The binder covers a mostly helical surface of a HEPN domain-containing protein from Gammaproteobacteria, where aromatic and aliphatic side chains lie among charged ones, bordered by loops. It is a 65-residue minibinder that meets this surface with two helices. Every structure and binding effect described here is a computational prediction, not a laboratory measurement.

Target sequence: MSEYNLEFAEAMAESSALILRSDSLPDEAQRAALYTALVACEVALKYVLSEAGVSVPKTHDLSRLVNLVSNCSIEREISRGVIKRVPASCVRGIKAADEYSDATLGKLLEAEELGASKFPNEIRYGHTLTHFPASVMQRASVRLISWVKTYAPSVQA

Starting binder: MTIEELLDKFHDDFMSYVRIVVKYAEEGAPNDPEEKEFAYRFIARLFKDHLAGNRALRELLEELQ

Predicted starting complex, target first:
């Protein structure tokens, strides 16, 4: 079984949601929910790279993983019955939360102040999400997984 | 081995354990939503404990430098 599978990413995204439901406000719950959501994102991005035939780097750096995915291509239906191969960089534009107009996957996963690119150090950056609750990252993980389910079957380096 | 490399290994070892628990939850509770919910709550607790341990480990390693 591949280390990078969507079932595991989904389990991590679900674990993040459970953490948020069980402990609404403690700082540790927010950090743990953030951490599990970031693990879900890492696994989903590595899954895309594996499906594209790209050598998956041994890194926790989400910004690097987003860049590598962005350089891949996917097939998108641009109008009824018309499929075009386009850059996967559109992953950056996925909106994670409707109530936060600037909460796109690119901004969330590539933000240096979040510590998202350097596990396990995001404990130090738990406060960098003061503009976004951890639930925003949990929703980002869900929407990334959905995007991956849609486009990983056609992804190419 | 740097502190960052050791912390990365601690993360990777923890994730290997989590993958086993997830596999158990998926195989042990395919038709029991209450048992599946319990397994994921257990995983959520493991992550909370992991972050506390990770902080303690980092503080210890920085003191040794």
């Amino acid at each position: 079984m591949s280390e990078y599978n969507l079932e595991f990413a989904e389990a991590m995204a679900e674990s993040s949601a459970l953490i948020l439901r069980s402990d609404s406000l403690p700082d540790e719950a927010q950090r743990a929910a953030l951490y599990t959501a970031l693990v879900a994102c890492e696994v989903a991005l590595k899954y895309v790279l594996s499906e594209a035939g790209v050598s998956v780097p041994k890194t926790h750096d989400l910004s690097r993983l987003v860049n590598l995915v962005s350089n891949c291509s996917i097939e998108r239906e641009i109008s009824r019955g018309v499929i075009k191969r386009v850059p996967a960089s559109c992953v950056r534009g996925i909106k994670a939360a409707d109530e936060y107009s600037d909460a796109t996957l690119g901004k969330l996963l590539e933000a240096e102040e979040l510590g998202a690119s350097k596990f396990p150090n995001e404990i130090r950056y738990g406060h960098t999400l003061t503009h976004f609750p951890a639930s925003v990252m949990q929703r980002a993980s869900v929407r990334l997984i959905s995007w991956v389910k849609t486009y990983a079957p056609s992804v190419q380096a | 081995m740097t502190i960052e490399e050791l912390l990365d290994k601690f993360h990777d070892d923890f994730m290997s354990y989590v993958r086993i628990v997830v596999k158990y939850a998926e195989e042990g509770a395919p038709n029991d939503p209450e048992e599946k919910e319990f397994a994921y709550r257990f995983i959520a607790r493991l992550f909370k404990d992991h972050l506390a341990g990770n902080r303690a480990l980092r503080e210890l390693l920085e003191e040794l430098q």

## Positions 22 and 51

Is p.Val22Tyr + p.Leu51Val worth synthesizing for tighter binding? Likely yes: it is predicted to bind far better than the starting design and becomes the running best. On the binder's first helix, Tyr22 meets the target's Phe8 and Ala11 as valine did, but offers a broader, aromatic surface. On the second, Val51 keeps leucine's contacts with target Arg31, Ala32 and Tyr35 while giving up Ile123. Either edit could account for the gain.

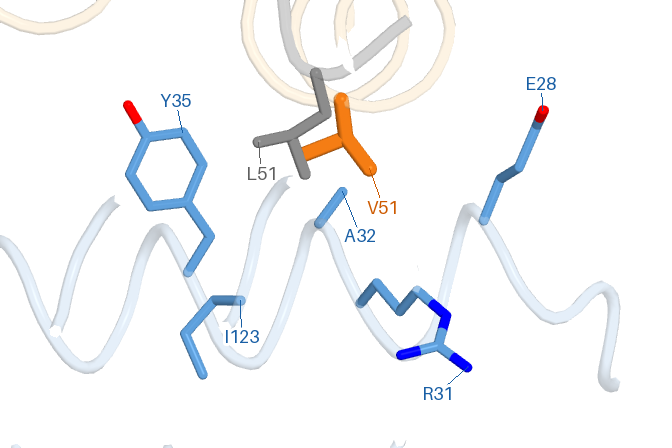
The p.Leu51Val site near target Arg31, Ala32, Tyr35 and Ile123, with the old side chain gray, the new one orange and target residues blue. In every panel, a dashed line is a polar contact in that particular model; the discussion ignores those that don't recur across predictions.

## Positions 4 and 8

Does p.Glu4Lys + p.Asp8Gly hurt binding? Yes, badly, the predictions say, so it is dropped. Both original first-helix residues only graze the target around Asn121, and the candidate cannot be placed reliably. Glycine may loosen the helix, or the added positive charge may be unwelcome near target Arg124.

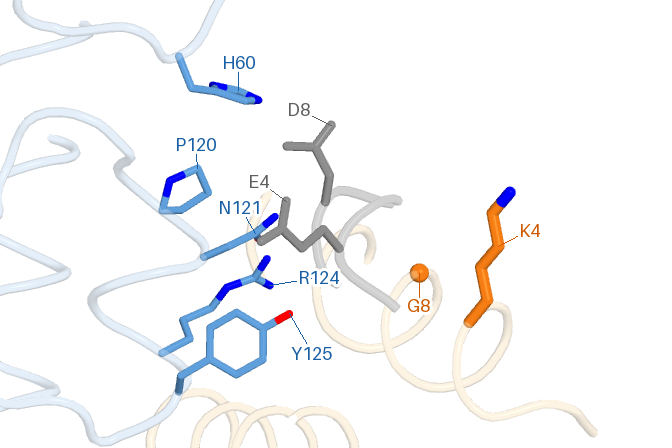
The p.Glu4Lys + p.Asp8Gly edits overlaid on the earlier pose, near target Pro120, Asn121, Arg124 and Tyr125.

## Position 11

Can p.His11Phe out-bind the running best? No, it is predicted to fall far short and is discarded. The binder's His11, on the first helix, hydrogen-bonds to target Tyr35 and rests against His60, Pro120 and Arg124. Phenylalanine still finds packing partners, but its ring cannot make that bond, and the binder shifts. The site seems to need histidine's polar nitrogens.

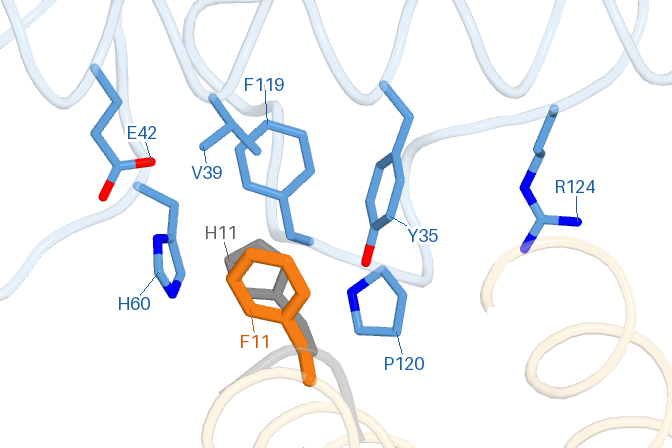
The p.His11Phe edit among target Tyr35, Val39, His60, Phe119 and Pro120.

## Position 48

Does p.Lys48Val hold onto the target as well as before? Yes, and even better in the model, making it the running best. Both side chains reach from the second helix to target Ile19 and Ala32, nonpolar partners that plausibly prefer valine. Elsewhere, binder Arg55 gains a salt bridge to target Asp27, while binder Leu7 trades a backbone hydrogen bond to target Arg124 for contact with Asn121.

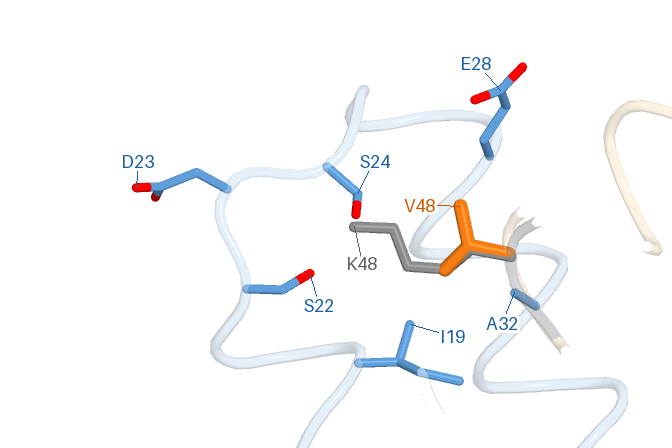
The p.Lys48Val edit beside target Ile19 and Ala32.

## Positions 12 and 47

How does p.Asp12Glu + p.Phe47Tyr affect recognition of the target? Predicted recognition suffers greatly, and neither edit stays. Previously, the binder's Asp12 hydrogen-bonds to target His60, and its Phe47 lies against target Met12, Tyr35 and Thr36. No dependable pose emerges afterwards. The longer acid may overshoot its partner, or tyrosine's hydroxyl may crowd a snug site.

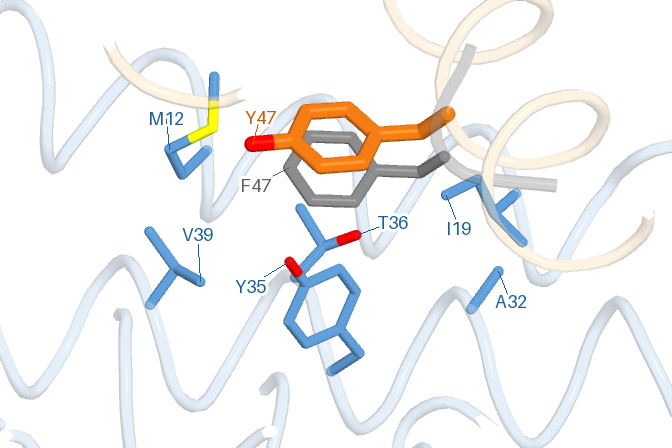
The p.Phe47Tyr edit near target Met12, Tyr35 and Thr36.

## Positions 15 and 54

Would p.Met15Ile + p.Asn54Thr be worth making for a tighter binder? Likely yes: predicted binding improves, and both edits carry forward. Binder Ile15 keeps methionine's contact with target Val39 but loses Phe8. On the second helix, where asparagine had no steady partner, Thr54 settles against target Arg124 and Tyr125. Binder Leu7 and His50 also gain hydrogen bonds to Arg124, and binder Phe14 now meets target Tyr35. That end of the interface may be better seated, though neither edit is tested alone.

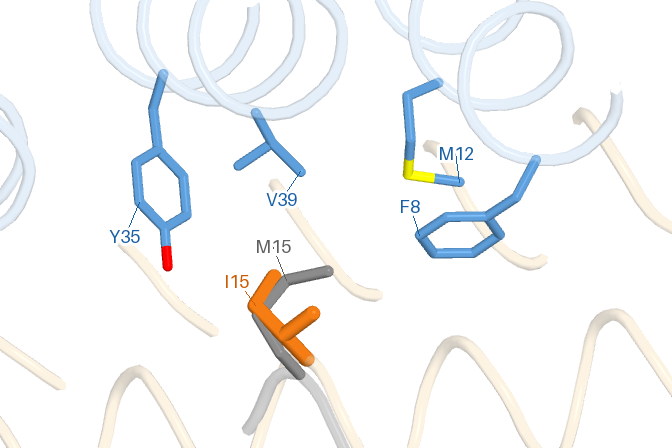
The p.Met15Ile edit near target Phe8, Met12 and Val39.

## Positions 11 and 50

Does p.His11Leu + p.His50Trp weaken binding? Yes, the predicted loss is large, and the running best stands. These two binder histidines, one on each helix, both hydrogen-bond to target Tyr35, and His50 also bonds to Arg124. The candidate has no convincing pose. Leucine's side chain cannot hydrogen-bond and tryptophan is much bulkier, so the network probably breaks.

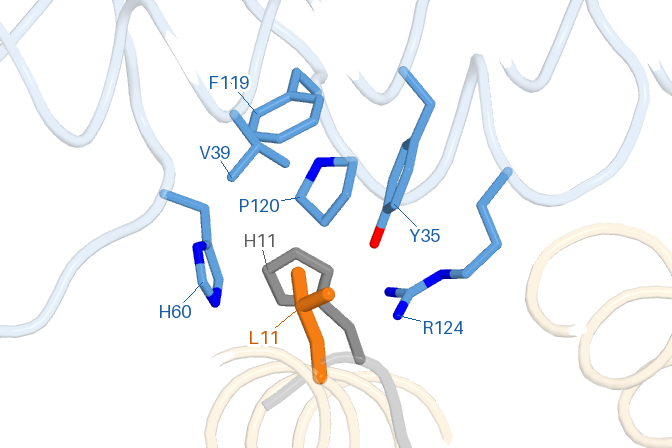
The p.His11Leu edit near target Tyr35, His60, Phe119 and Pro120.

## Position 54

Can p.Thr54Gln beat the running best? No, its computed binding is far weaker, so threonine stays. Glutamine exchanges packing against target Arg124 and Tyr125 for hydrogen bonds to Tyr35 and Arg124. Meanwhile, binder Leu7 loses its hold on Arg124 and Tyr125, and binder Phe14 leaves Tyr35. The new bonds apparently cannot repay what the longer side chain disturbs.

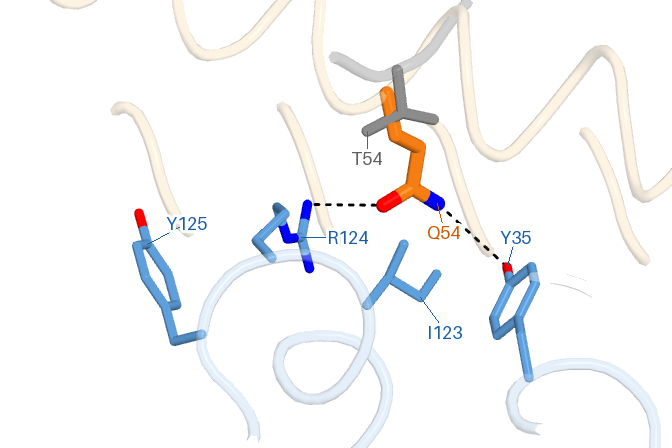
The p.Thr54Gln edit near target Tyr35, Arg124 and Tyr125.

## Position 11 again

Does p.His11Ile keep the same grip on the target? No, it is modelled to hold on far less well and is set aside. With no trustworthy pose, the new contacts are unknown. Like phenylalanine and leucine, isoleucine cannot supply the hydrogen bond to target Tyr35, a plausible shared cause.

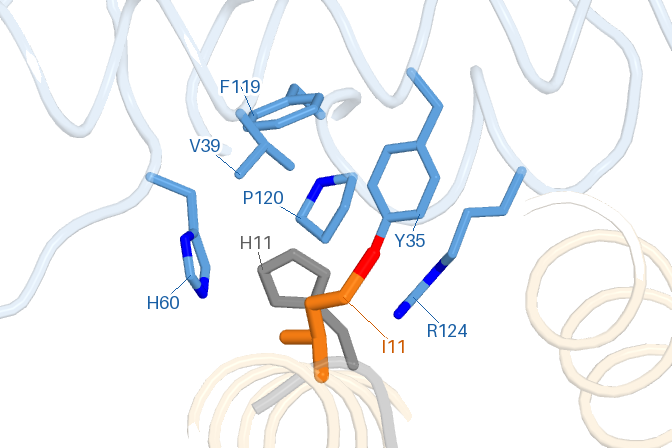
The p.His11Ile edit near target Tyr35, His60 and Pro120.

## Positions 43 and 44

What does p.Ile43Thr + p.Ala44Tyr do to recognition? It suffers heavily in the prediction, and the pair is rejected. Both second-helix positions start with only glancing contacts near target Ser15. Thr43 remains marginal, while Tyr44 reaches target Ile19 and hydrogen-bonds to Ser22. However, binder Val48 loses Ile19, and binder His50 loses its bond to target Arg124. The large ring may displace the helix, or threonine may weaken the binder's own packing.

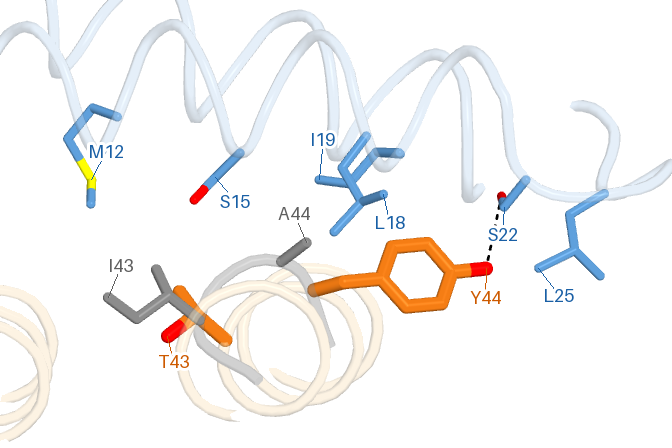
The p.Ile43Thr + p.Ala44Tyr edits near target Ser15, Leu18, Ile19 and Ser22.

## Positions 19 and 54

Is p.Arg19Gln + p.Thr54Ala worth synthesizing to tighten binding? No, it is predicted to bind worse and goes no further. On the first helix, Gln19 still touches target Phe8 but lacks arginine's hydrogen bond to the backbone of target Glu3. Binder Ala54 retains target Arg124 but loses Tyr125. Both shorter side chains give something up, and either could be responsible.

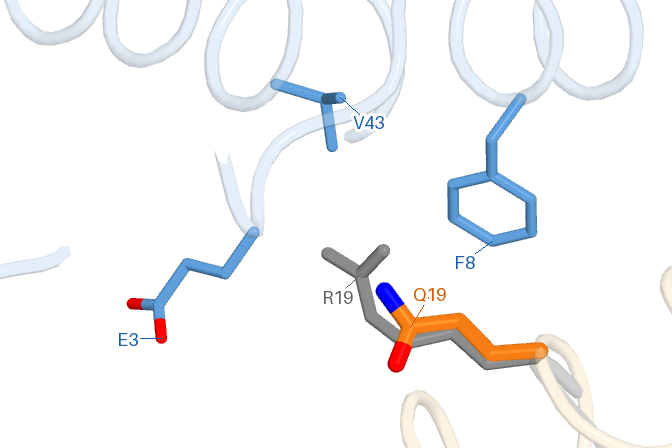
The p.Arg19Gln edit near target Glu3 and Phe8.

## Position 14

Does p.Phe14Pro hurt binding? Yes, severely by prediction, so phenylalanine remains. Its ring lies against target Tyr35, whereas the proline candidate finds no settled placement. Proline removes that ring and lacks the backbone hydrogen a helix needs, so it probably distorts the binder's first helix too.

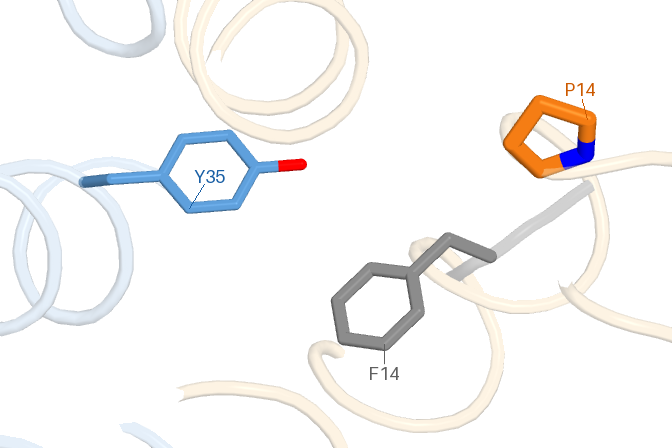
The p.Phe14Pro edit overlaid on the earlier pose beside target Tyr35.

## Position 51

Can p.Val51Ala out-bind the running best? No, it falls far short in the model and is not kept. Binder Val51 touches target Arg31, Ala32 and Arg124, while alanine reaches only Ala32. Binder Phe14 also loses target Tyr35. A lone methyl group seems too small to fill this space.

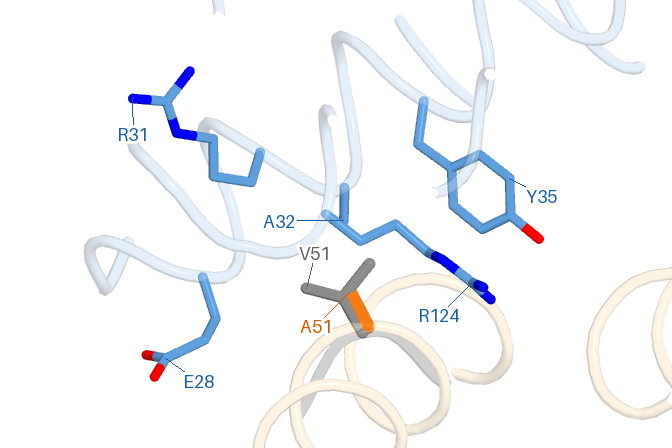
The p.Val51Ala edit near target Arg31, Ala32 and Arg124.

## Position 37

Does p.Glu37Ile hold on as well as before? Yes, about as well according to the prediction, which leaves the running best unchanged. This second-helix glutamate merely brushes target Leu18, and isoleucine makes no lasting contact. A position so peripheral appears to tolerate either chemistry.

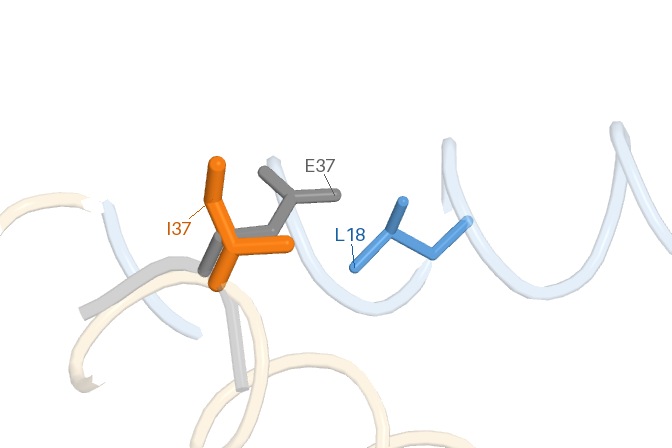
The p.Glu37Ile edit near target Leu18.

## Positions 4 and 40

How is recognition affected by p.Glu4Met + p.Tyr40Asn? It is expected to suffer greatly, and both edits are dropped. Binder Met4 skims target Asn121 and Tyr125 just as glutamate did. On the second helix, Tyr40 covers target Ala11, whereas the smaller Asn40 meets Glu14 instead. Losing that aromatic cover is a plausible cause, but the edit at position 4 cannot be ruled out.

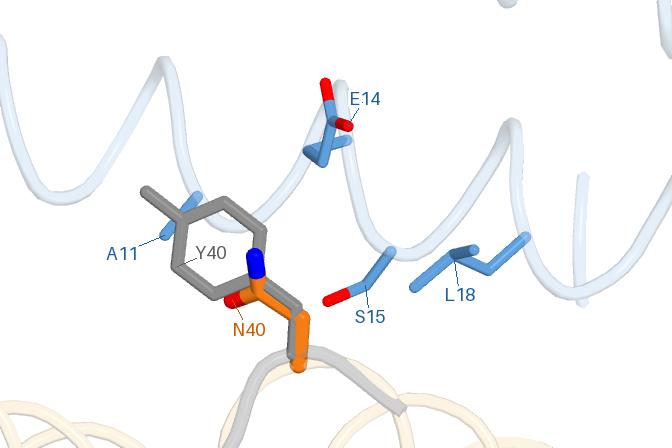
The p.Tyr40Asn edit near target Ala11 and Glu14.

## Positions 11 and 14

Is p.His11Tyr + p.Phe14Met worth making for tighter binding? No, it is predicted to bind far worse and is passed over. Both original binder residues engage target Tyr35, and the candidate yields no reliable arrangement. Tyrosine can hydrogen-bond, but its hydroxyl sits farther out than histidine's nitrogens and may miss. Replacing phenylalanine's ring with flexible methionine could also contribute.

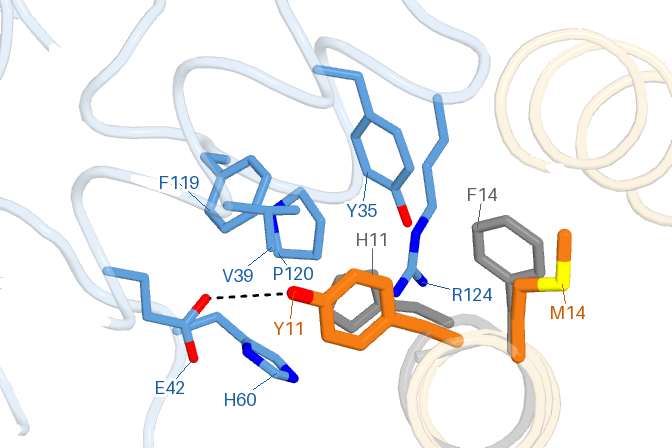
The p.His11Tyr + p.Phe14Met edits near target Tyr35, His60 and Pro120.

## Position 8

Does p.Asp8Phe hurt binding? No, it is predicted to help, and it becomes the running best. At this stage the binder's Asp8 hydrogen-bonds to target Asn121. Phenylalanine retains a link to Asn121 through a backbone hydrogen bond and adds packing against target His60 and Pro120. Those two rings plausibly suit a broad, nonpolar neighbor better than a small acid.

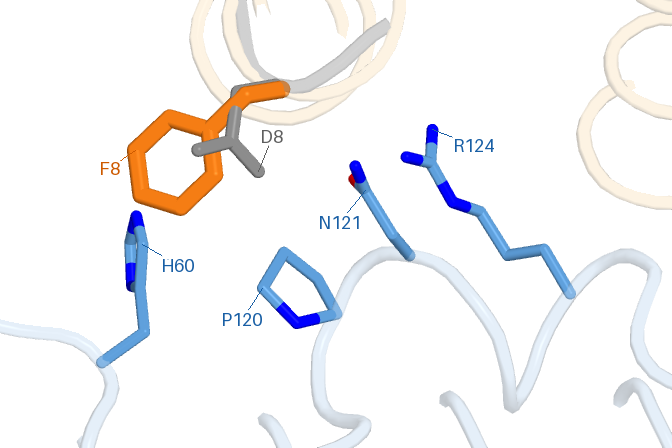
The p.Asp8Phe edit near target His60, Pro120 and Asn121.

## The resulting design

The best design overall carries p.Asp8Phe + p.Met15Ile + p.Val22Tyr + p.Lys48Val + p.Leu51Val + p.Asn54Thr. It is predicted to bind far better than the starting design, with a confidently modelled interface.

Final binder: MTIEELLFKFHDDFISYVRIVYKYAEEGAPNDPEEKEFAYRFIARLFVDHVAGTRALRELLEELQ

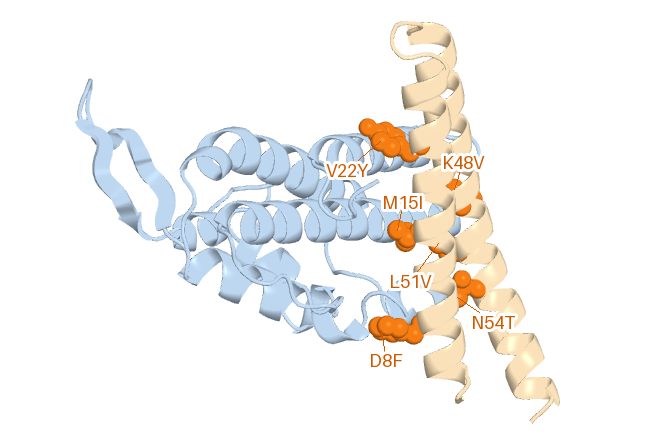
The final complex, with the target pale blue, the binder pale orange and side chains that differ from the start as orange spheres.

## What this target wants

The predictions favor a binder that surrounds target Tyr35, with His11 and His50 supplying hydrogen bonds and Phe14 and Phe47 supplying aromatic packing. Histidine at binder position 11 outperforms every replacement tried. Nearby, the binder's Phe8 covers target His60 and Pro120, while its Asp12 bonds to His60.

They also favor compact, branched binder side chains: Val48 against target Ile19 and Ala32, Val51 against Arg31 and Ala32, Thr54 against Arg124 and Tyr125, and Ile15 against Val39. Around target Phe8 and Ala11, the favored design uses binder Tyr22 and Tyr40, with Arg19 reaching the backbone of target Glu3. Several of these preferences rest on paired edits and remain tentative.

The models argue against proline at binder position 14, alanine at 51 and glutamine at 54, and less certainly against glycine at 8 or bulk at 44. Position 37 appears to offer little, and extra hydrogen bonds are not favored when they cost existing packing.